# Substitutions in a minibinder against Nocardia Wag31

The target is the cell wall synthesis protein Wag31 from Nocardia.

Target sequence: MFGVMTEDVRDTRFARTPAGHRGYDATEVDAFCERISAAFAGRAMLSAAQIRDHEFASAALGHSGYDRDQVDDYLDRACVKLEYARRGDAPHPGPEPLSPRDVQRLRFSAPPAGRDGYAATEVDTFLDVVATTLAHAGPTGLSSQDAKAIDFGPARPGLAAYYADEVDAFLDVVVRTLTEQEQAHTVS

Starting binder sequence: DPIEAGLEFLAELAASGEPLTPEEIEAYLELMRLRARARGGLTTWERKFERRRARRSGSRSRRR

Modelled complex:
Amino acid sequence: MFGVMTEDVRDTRFARTPAGHRGYDATEVDAFCERISAAFAGRAMLSAAQIRDHEFASAALGHSGYDRDQVDDYLDRACVKLEYARRGDAPHPGPEPLSPRDVQRLRFSAPPAGRDGYAATEVDTFLDVVATTLAHAGPTGLSSQDAKAIDFGPARPGLAAYYADEVDAFLDVVVRTLTEQEQAHTVS
Amino acid sequence: DPIEAGLEFLAELAASGEPLTPEEIEAYLELMRLRARARGGLTTWERKFERRRARRSGSRSRRR
């Protein structure tokens, strides 16, 4: 009778929260991740905006949920990569590291009413910096520390702004990509 | 403001279609660092956790 009484680990993507801490409801997260996978395969209609705006319930009392930060990080990557798939680029299974071509094809939405935006000119300059850095595959240009230190300003009145949530998701992907490249160069 | 003028100049260069040189990239990153220090607050990277936390912390599902 002393068999396994623990919840099955069905997906190692996300850590479970400790007892007494609330995470996102695991069933809802699993279902939404399946929708995201279907969207990458072209079998579901799911936009990056819908991913950003989705609200997960907290896990029920007495149940463990998924770590909120890990789920949020996955969703940020999915938003960026789904916009690539929308442009007709070859689909990938789930979020993948950025390439220079991904950066060159990336488009950001204007912020919805009442939402924050970053100056489009500053973000566009940053995109050029990222694409150049990734294209040379070396230490020239942007480091992961530089990406973490970036602080985009608001657009001036009358000038274009990009939706801050989309840019933030992109910045996460940039930081992860650069970190992985830096680790590859430092491993002997 | 010399920092903002520098950033505007670099944005114009980037918009011209020419790739930024390594020197121009370093200047961009340095100006962005200087502005972030002068503002003294959270960076864009750090602020995303605050915005996401504010929108997703502990809320009930709004769909019924």
């Amino acid at each position: 009778m002393f068999g396994v009484m623990t919840e099955d680990v069905r997906d190692t993507r996300f850590a479970r929260t400790p007892a007494g801490h609330r995470g996102y409801d695991a069933t809802e997260v699993d279902a939404f991740c399946e929708r995201i996978s279907a969207a990458f395969a072209g079998r579901a209609m799911l936009s990056a905006a819908q991913i950003r705006d989705h609200e997960f319930a907290s896990a029920a009392l007495g149940h463990s949920g998924y770590d909120r930060d890990q789920v949020d990080d996955y969703l940020d990557r999915a938003c960026v990569k789904l916009e690539y798939a929308r442009r007709g680029d070859a689909p990938h299974p789930g979020p993948e590291p950025l390439s220079p071509r991904d950066v060159q094809r990336l488009r950001f939405s204007a912020p919805p009413a009442g939402r924050d935006g970053y100056a489009a000119t500053e973000v566009d300059t940053f995109l050029d910096v990222v694409a150049t850095t990734l294209a040379h595959a070396g230490p020239t240009g942007l480091s992961s520390q530089d990406a973490k230190a970036i602080d985009f300003g608001p657009a001036r009145p009358g000038l274009a702004a990009y939706y801050a949530d989309e840019v933030d998701a992109f910045l996460d992907v940039v930081v992860r990509t650069l970190t992985e490249q830096e680790q590859a160069h430092t491993v002997s | 403001d010399p920092i903002e003028a520098g950033l505007e100049f670099l944005a114009e260069l980037a918009a011209s279609g020419e790739p930024l040189t390594p020197e121009e990239i370093e200047a961009y990153l340095e100006l962005m660092r200087l502005r972030a220090r002068a503002r003294g607050g959270l960076t864009t990277w750090e602020r995303k956790f605050e915005r996401r936390r504010a929108r997703r912390s502990g809320s009930r599902s709004r769909r019924r």

Binding was never measured, and all structures and effects described here are computed predictions.

## The surface around target Thr125 and the binder's tail

Trial 1 puts arginine in place of the binder's Tyr28, and predicted affinity falls below that of the reference (the best design so far, here the starting binder). From helix 2, the tyrosine lies against the target's Thr125, Phe126 and Val129 and hydrogen-bonds to the backbone of Glu122. With arginine, the binder cannot be placed reliably, perhaps because a flexible, charged side chain suits this largely nonpolar patch poorly.

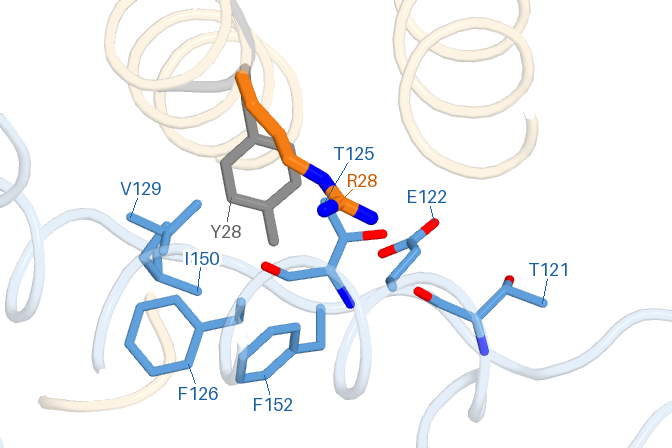
Arginine (orange) in place of Tyr28 (gray), overlaid on the reference pose, with target residues including Glu122, Thr125, Phe126 and Val129 in blue. Here and below, any dashes link polar atoms that lie close in one sampled model; only those that persist from model to model count as bonds in the text.

Trial 2 evaluates arginine in place of Ser59, and the predicted effect on binding is neutral. Neither side chain makes lasting contact with the target from the binder's tail. Elsewhere, binder Arg39 gains a hydrogen bond to the backbone of target Asp151, without evident benefit. The reference keeps serine.

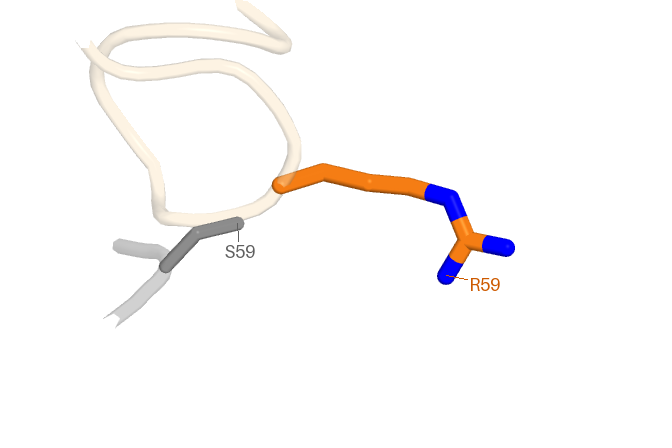
Arginine in place of Ser59, with no target residue near enough to draw.

In trial 3, introducing phenylalanine in place of Ala11 should make binding tighter. The alanine, on helix 1, only grazes the target's Thr121 and Thr125, whereas the ring rests on Glu122 and Thr125. Binder Glu4 also loses its like-charge approach to target Glu122. The added packing and reduced repulsion may outweigh the contacts given up by binder Tyr28 and Lys48. Phe11 joins the reference.

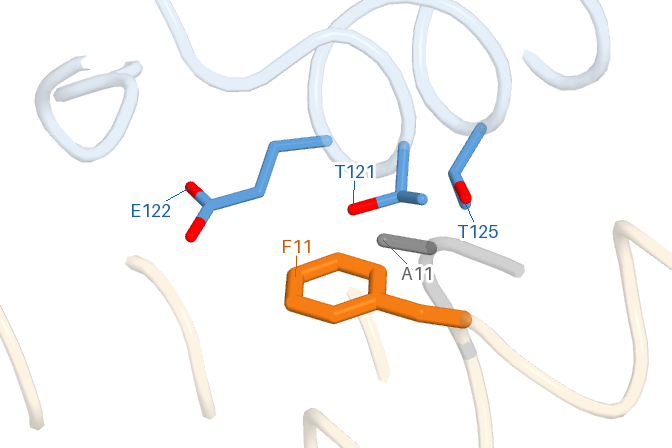
Phenylalanine in place of Ala11, beside target Thr121, Glu122 and Thr125.

Trial 4 returns to arginine in place of Tyr28, now alongside Phe11, and the likely result is much worse binding. The tyrosine's packing on target Thr125 and Val129 again gives way to an uncertain pose. Phe11 apparently cannot compensate, and the reference stands.

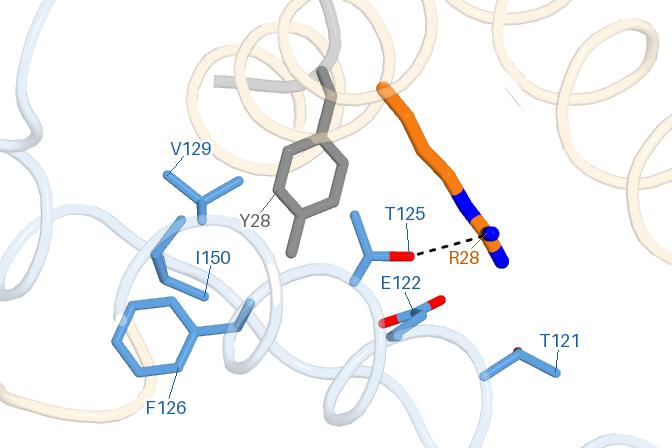
Arginine in place of Tyr28, near target Thr125, Phe126, Val129 and Ile150.

In trial 5, the model indicates that serine in place of Leu20 weakens the interface. This loop leucine only brushes the target's Thr125 and Val129, and the serine just reaches Asp128. The pose shifts and other binder residues gain contacts, so the contacts do not explain the decline. Leucine, which is retained, may help hold the binder's own helices together.

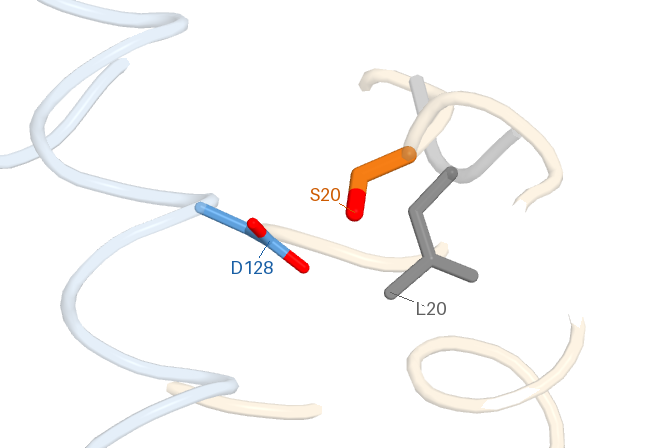
Serine in place of Leu20, near target Asp128.

## Helix 3 and the outer edge of helix 1

For trial 6, tryptophan in place of Arg51, the prediction is better binding. The arginine, on helix 3, has no stable target partner in the reference. In a shifted pose, tryptophan hydrogen-bonds to the backbone of the target's Thr12 and lies against Arg13, Phe14, Ala15 and Gln70. Its broad ring plausibly covers enough new surface to offset binder Lys48 coming close to the like-charged target Lys81. Trp51 is carried forward.

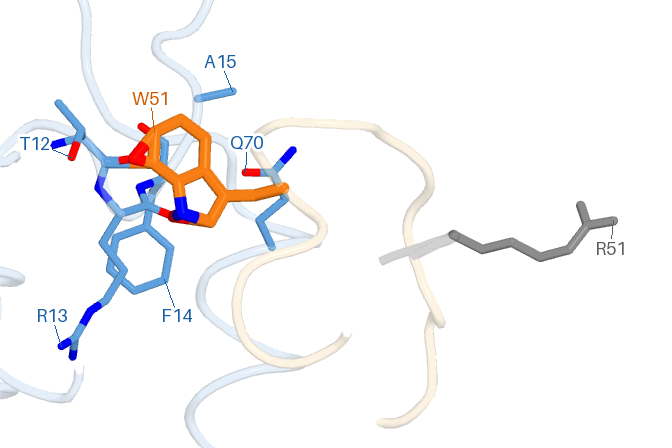
Tryptophan in place of Arg51, with target Thr12, Arg13, Phe14, Ala15 and Gln70.

Trial 7 puts tyrosine in place of Ala14, and predicted affinity drops sharply. The alanine sits against target Thr125, while tyrosine also reaches Asp124 and Asp128. The pose moves, and binder Tyr28 loses its contact with target Ile150. A bulky ring between acidic side chains may push the binder out of position, so touching more residues need not help. Alanine stays.

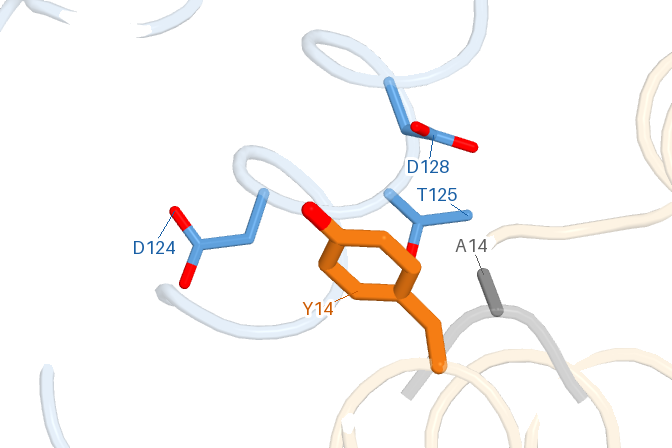
Tyrosine in place of Ala14, beside target Asp124, Thr125 and Asp128.

## Around target Glu122, Arg156 and Val129

Trial 8 evaluates lysine in place of Arg35, with a neutral predicted effect. The arginine, on helix 2, forms a salt bridge with the target's Glu122 and a hydrogen bond to the backbone of Asp151. Lysine keeps the salt bridge only, while binder Phe11, Ile25 and Tyr28 pick up contacts. The positive charge seems to matter more than the hydrogen bond. The reference is unchanged.

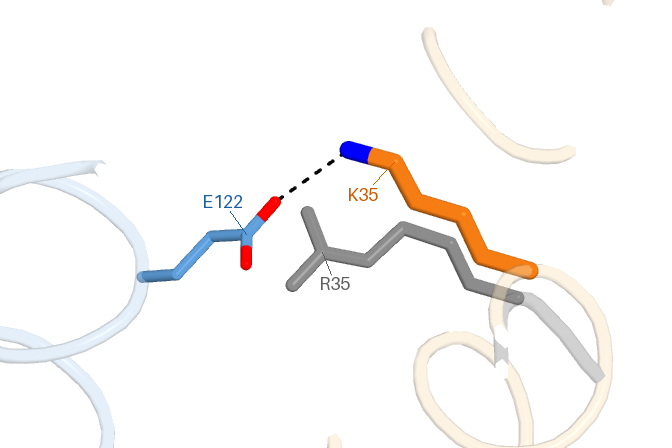
Lysine in place of Arg35, beside target Glu122.

In trial 9, introducing valine in place of Arg35 should make binding far weaker. Short and uncharged, valine can reproduce neither the salt bridge to target Glu122 nor the hydrogen bond to Asp151, and no dependable pose emerges. Set against lysine, this suggests a need for a long, basic side chain. Arginine remains.

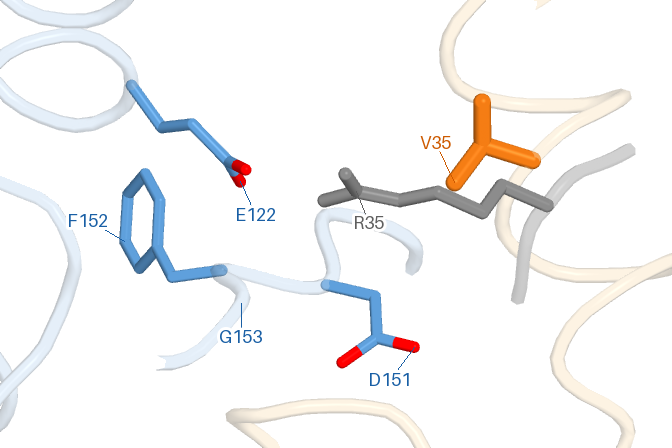
Valine in place of Arg35, near target Glu122, Asp151, Phe152 and Gly153.

Trial 10, tryptophan in place of Glu8, likely brings no change in binding. On helix 1, a salt bridge with the target's Arg156 is exchanged for packing against Arg156 and Leu159, and binder Tyr28 loses touch with target Ile150. Gains and losses appear to cancel, and the reference keeps glutamate.

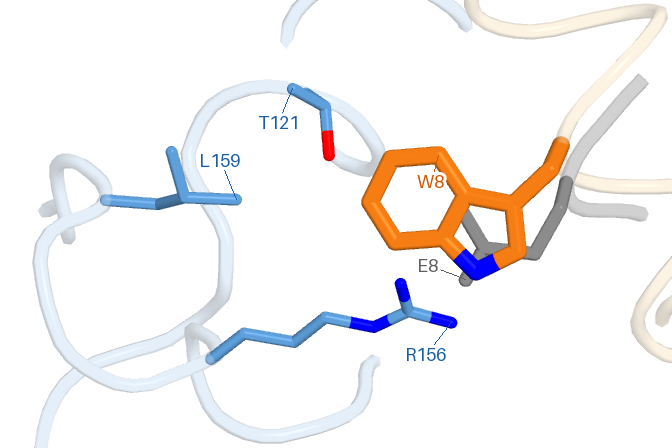
Tryptophan in place of Glu8, with target Thr121, Arg156 and Leu159.

In trial 11, the model indicates that glutamine in place of Tyr28 greatly weakens the interface. The tyrosine covers the target's Thr125, Val129 and Ile150, and with glutamine the binder's placement becomes uncertain. Since a neutral polar residue fares poorly as arginine does, the missing ring is a likelier cause than charge alone. Tyrosine is kept.

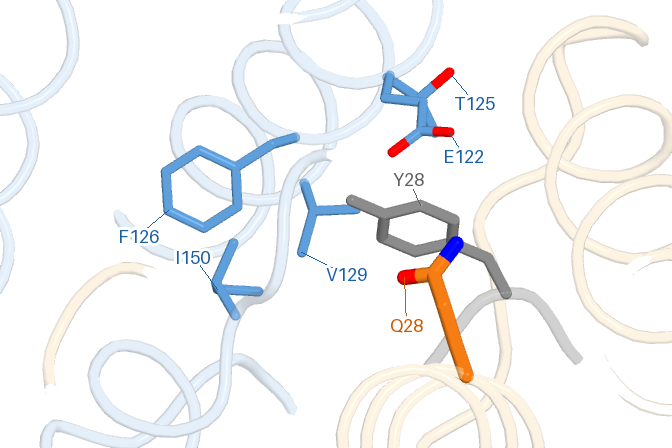
Glutamine in place of Tyr28, near target Thr125, Phe126, Val129 and Ile150.

## Around target Ile150 and Leu171

For trial 12, tyrosine in place of Lys48, the prediction is better binding. The lysine, on helix 3, forms a salt bridge with target Asp172 but also sits near the positive Lys81. Tyrosine lies against the target's Asp168 and Asp172 without that repulsion. As the pose shifts, binder Trp45 gains a hydrogen bond to target Asp172, and binder Trp51 leaves target Gln70. Together these changes seem to repay the lost salt bridge, and Tyr48 enters the reference.

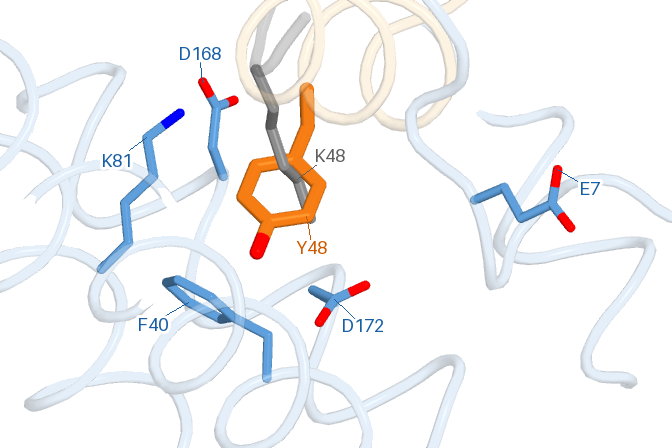
Tyrosine in place of Lys48, with target Lys81, Asp168 and Asp172.

Trial 13 puts tyrosine in place of Trp45, and predicted affinity holds at about the reference level. Both rings contact the target's Lys148, Leu171 and Val175, but tyrosine gives up the packing and hydrogen bond with Asp172. The shared aromatic packing probably supplies most of this position's value. Tryptophan stays.

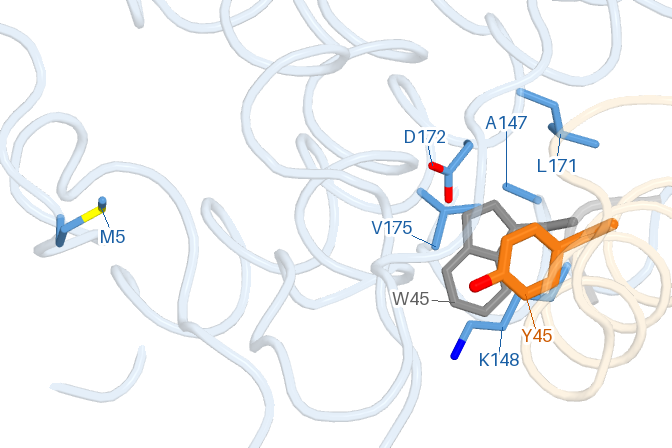
Tyrosine in place of Trp45, with target Lys148, Leu171, Asp172 and Val175.

Trial 14 evaluates alanine in place of Thr44, and the predicted effect is unfavorable. At the start of helix 3, the threonine nestles against the target's Tyr118, Phe152 and Leu171 and hydrogen-bonds to the backbone of Phe152. Alanine preserves only the backbone-to-backbone bond with target Ile150, and binder Arg39 loses its hydrogen bond to target Asp151. Alanine probably underfills the pocket and has no hydroxyl to offer, so the reference stands.

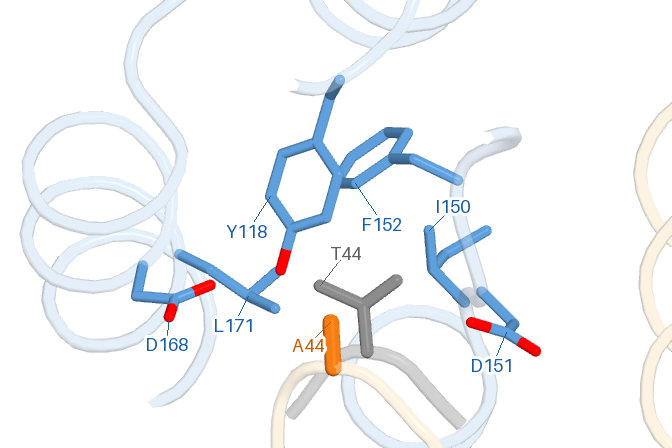
Alanine in place of Thr44, with target Tyr118, Ile150, Phe152 and Leu171.

In trial 15, introducing tyrosine in place of Arg35 should make binding much weaker. The arginine's links to target Glu122 and Asp151 are replaced by no well-defined pose. A large neutral side chain thus does no better than valine, which again points to the charge. Arginine is retained.

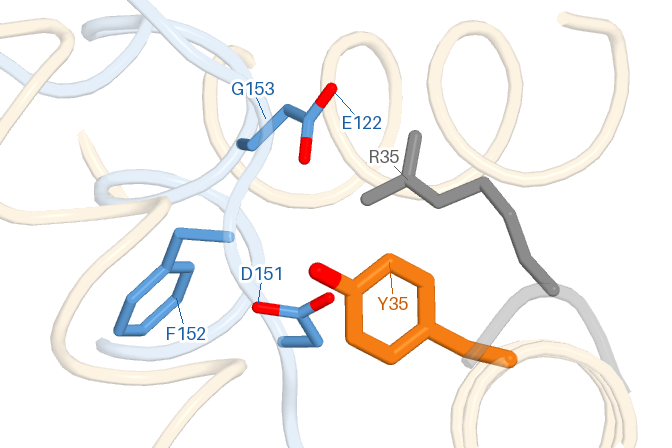
Tyrosine in place of Arg35, overlaid on the reference pose near target Glu122, Asp151, Phe152 and Gly153.

Trial 16, tyrosine in place of Thr44, likely gives far worse binding. The threonine's pocket contacts and hydrogen bonds disappear, and the ring touches only target Lys148. In the displaced pose, binder Thr43 and Trp45 lose their hold on that lysine, and new contacts by binder Arg39, Arg47 and Tyr48 do not make up the difference. The pocket appears too small for tyrosine, and threonine stays.

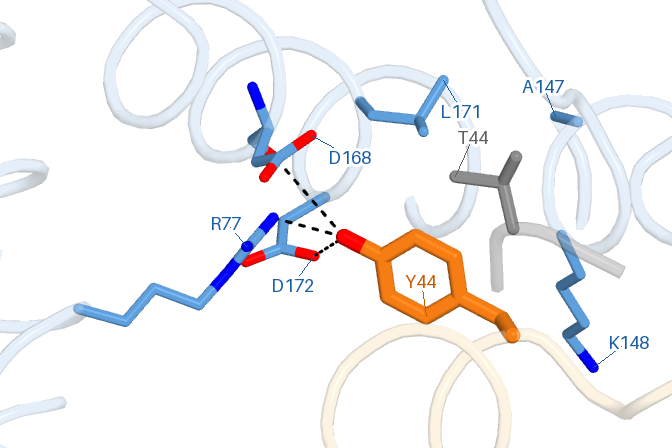
Tyrosine in place of Thr44, near target Lys148, Asp168, Leu171 and Asp172.

## The interface as a whole

The best design carries Phe11, Tyr48 and Trp51. It is predicted to bind far better than the starting binder, with a confidently modelled interface.

Final binder sequence: DPIEAGLEFLFELAASGEPLTPEEIEAYLELMRLRARARGGLTTWERYFEWRRARRSGSRSRRR

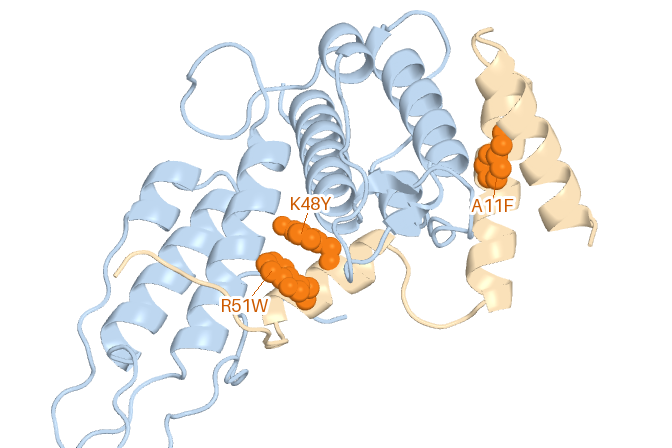
The final complex, with the target in pale blue, the binder in pale orange and the substituted side chains as orange spheres.

The predictions favor a binder built on Tyr28, Arg35 and Thr44. Position 28 appears to need a ring over the target's Thr125, Val129 and Ile150. Position 35 needs a positive charge, arginine or lysine, for target Glu122. Position 44 suits a small hydroxyl-bearing side chain in the pocket formed by target Tyr118, Phe152 and Leu171.

Around these, the predictions favor phenylalanine at binder position 11, tryptophan or tyrosine at 45, and tyrosine at 48. Tryptophan is also favored at 51, although it shows no steady target contact in the final model, leaving its role uncertain. Position 8 accepts glutamate or tryptophan, and position 59 serine or arginine.

The substitutions to avoid, on these predictions, are arginine or glutamine at 28, neutral residues at 35, alanine or tyrosine at 44, a bulky ring at 14 and serine at 20.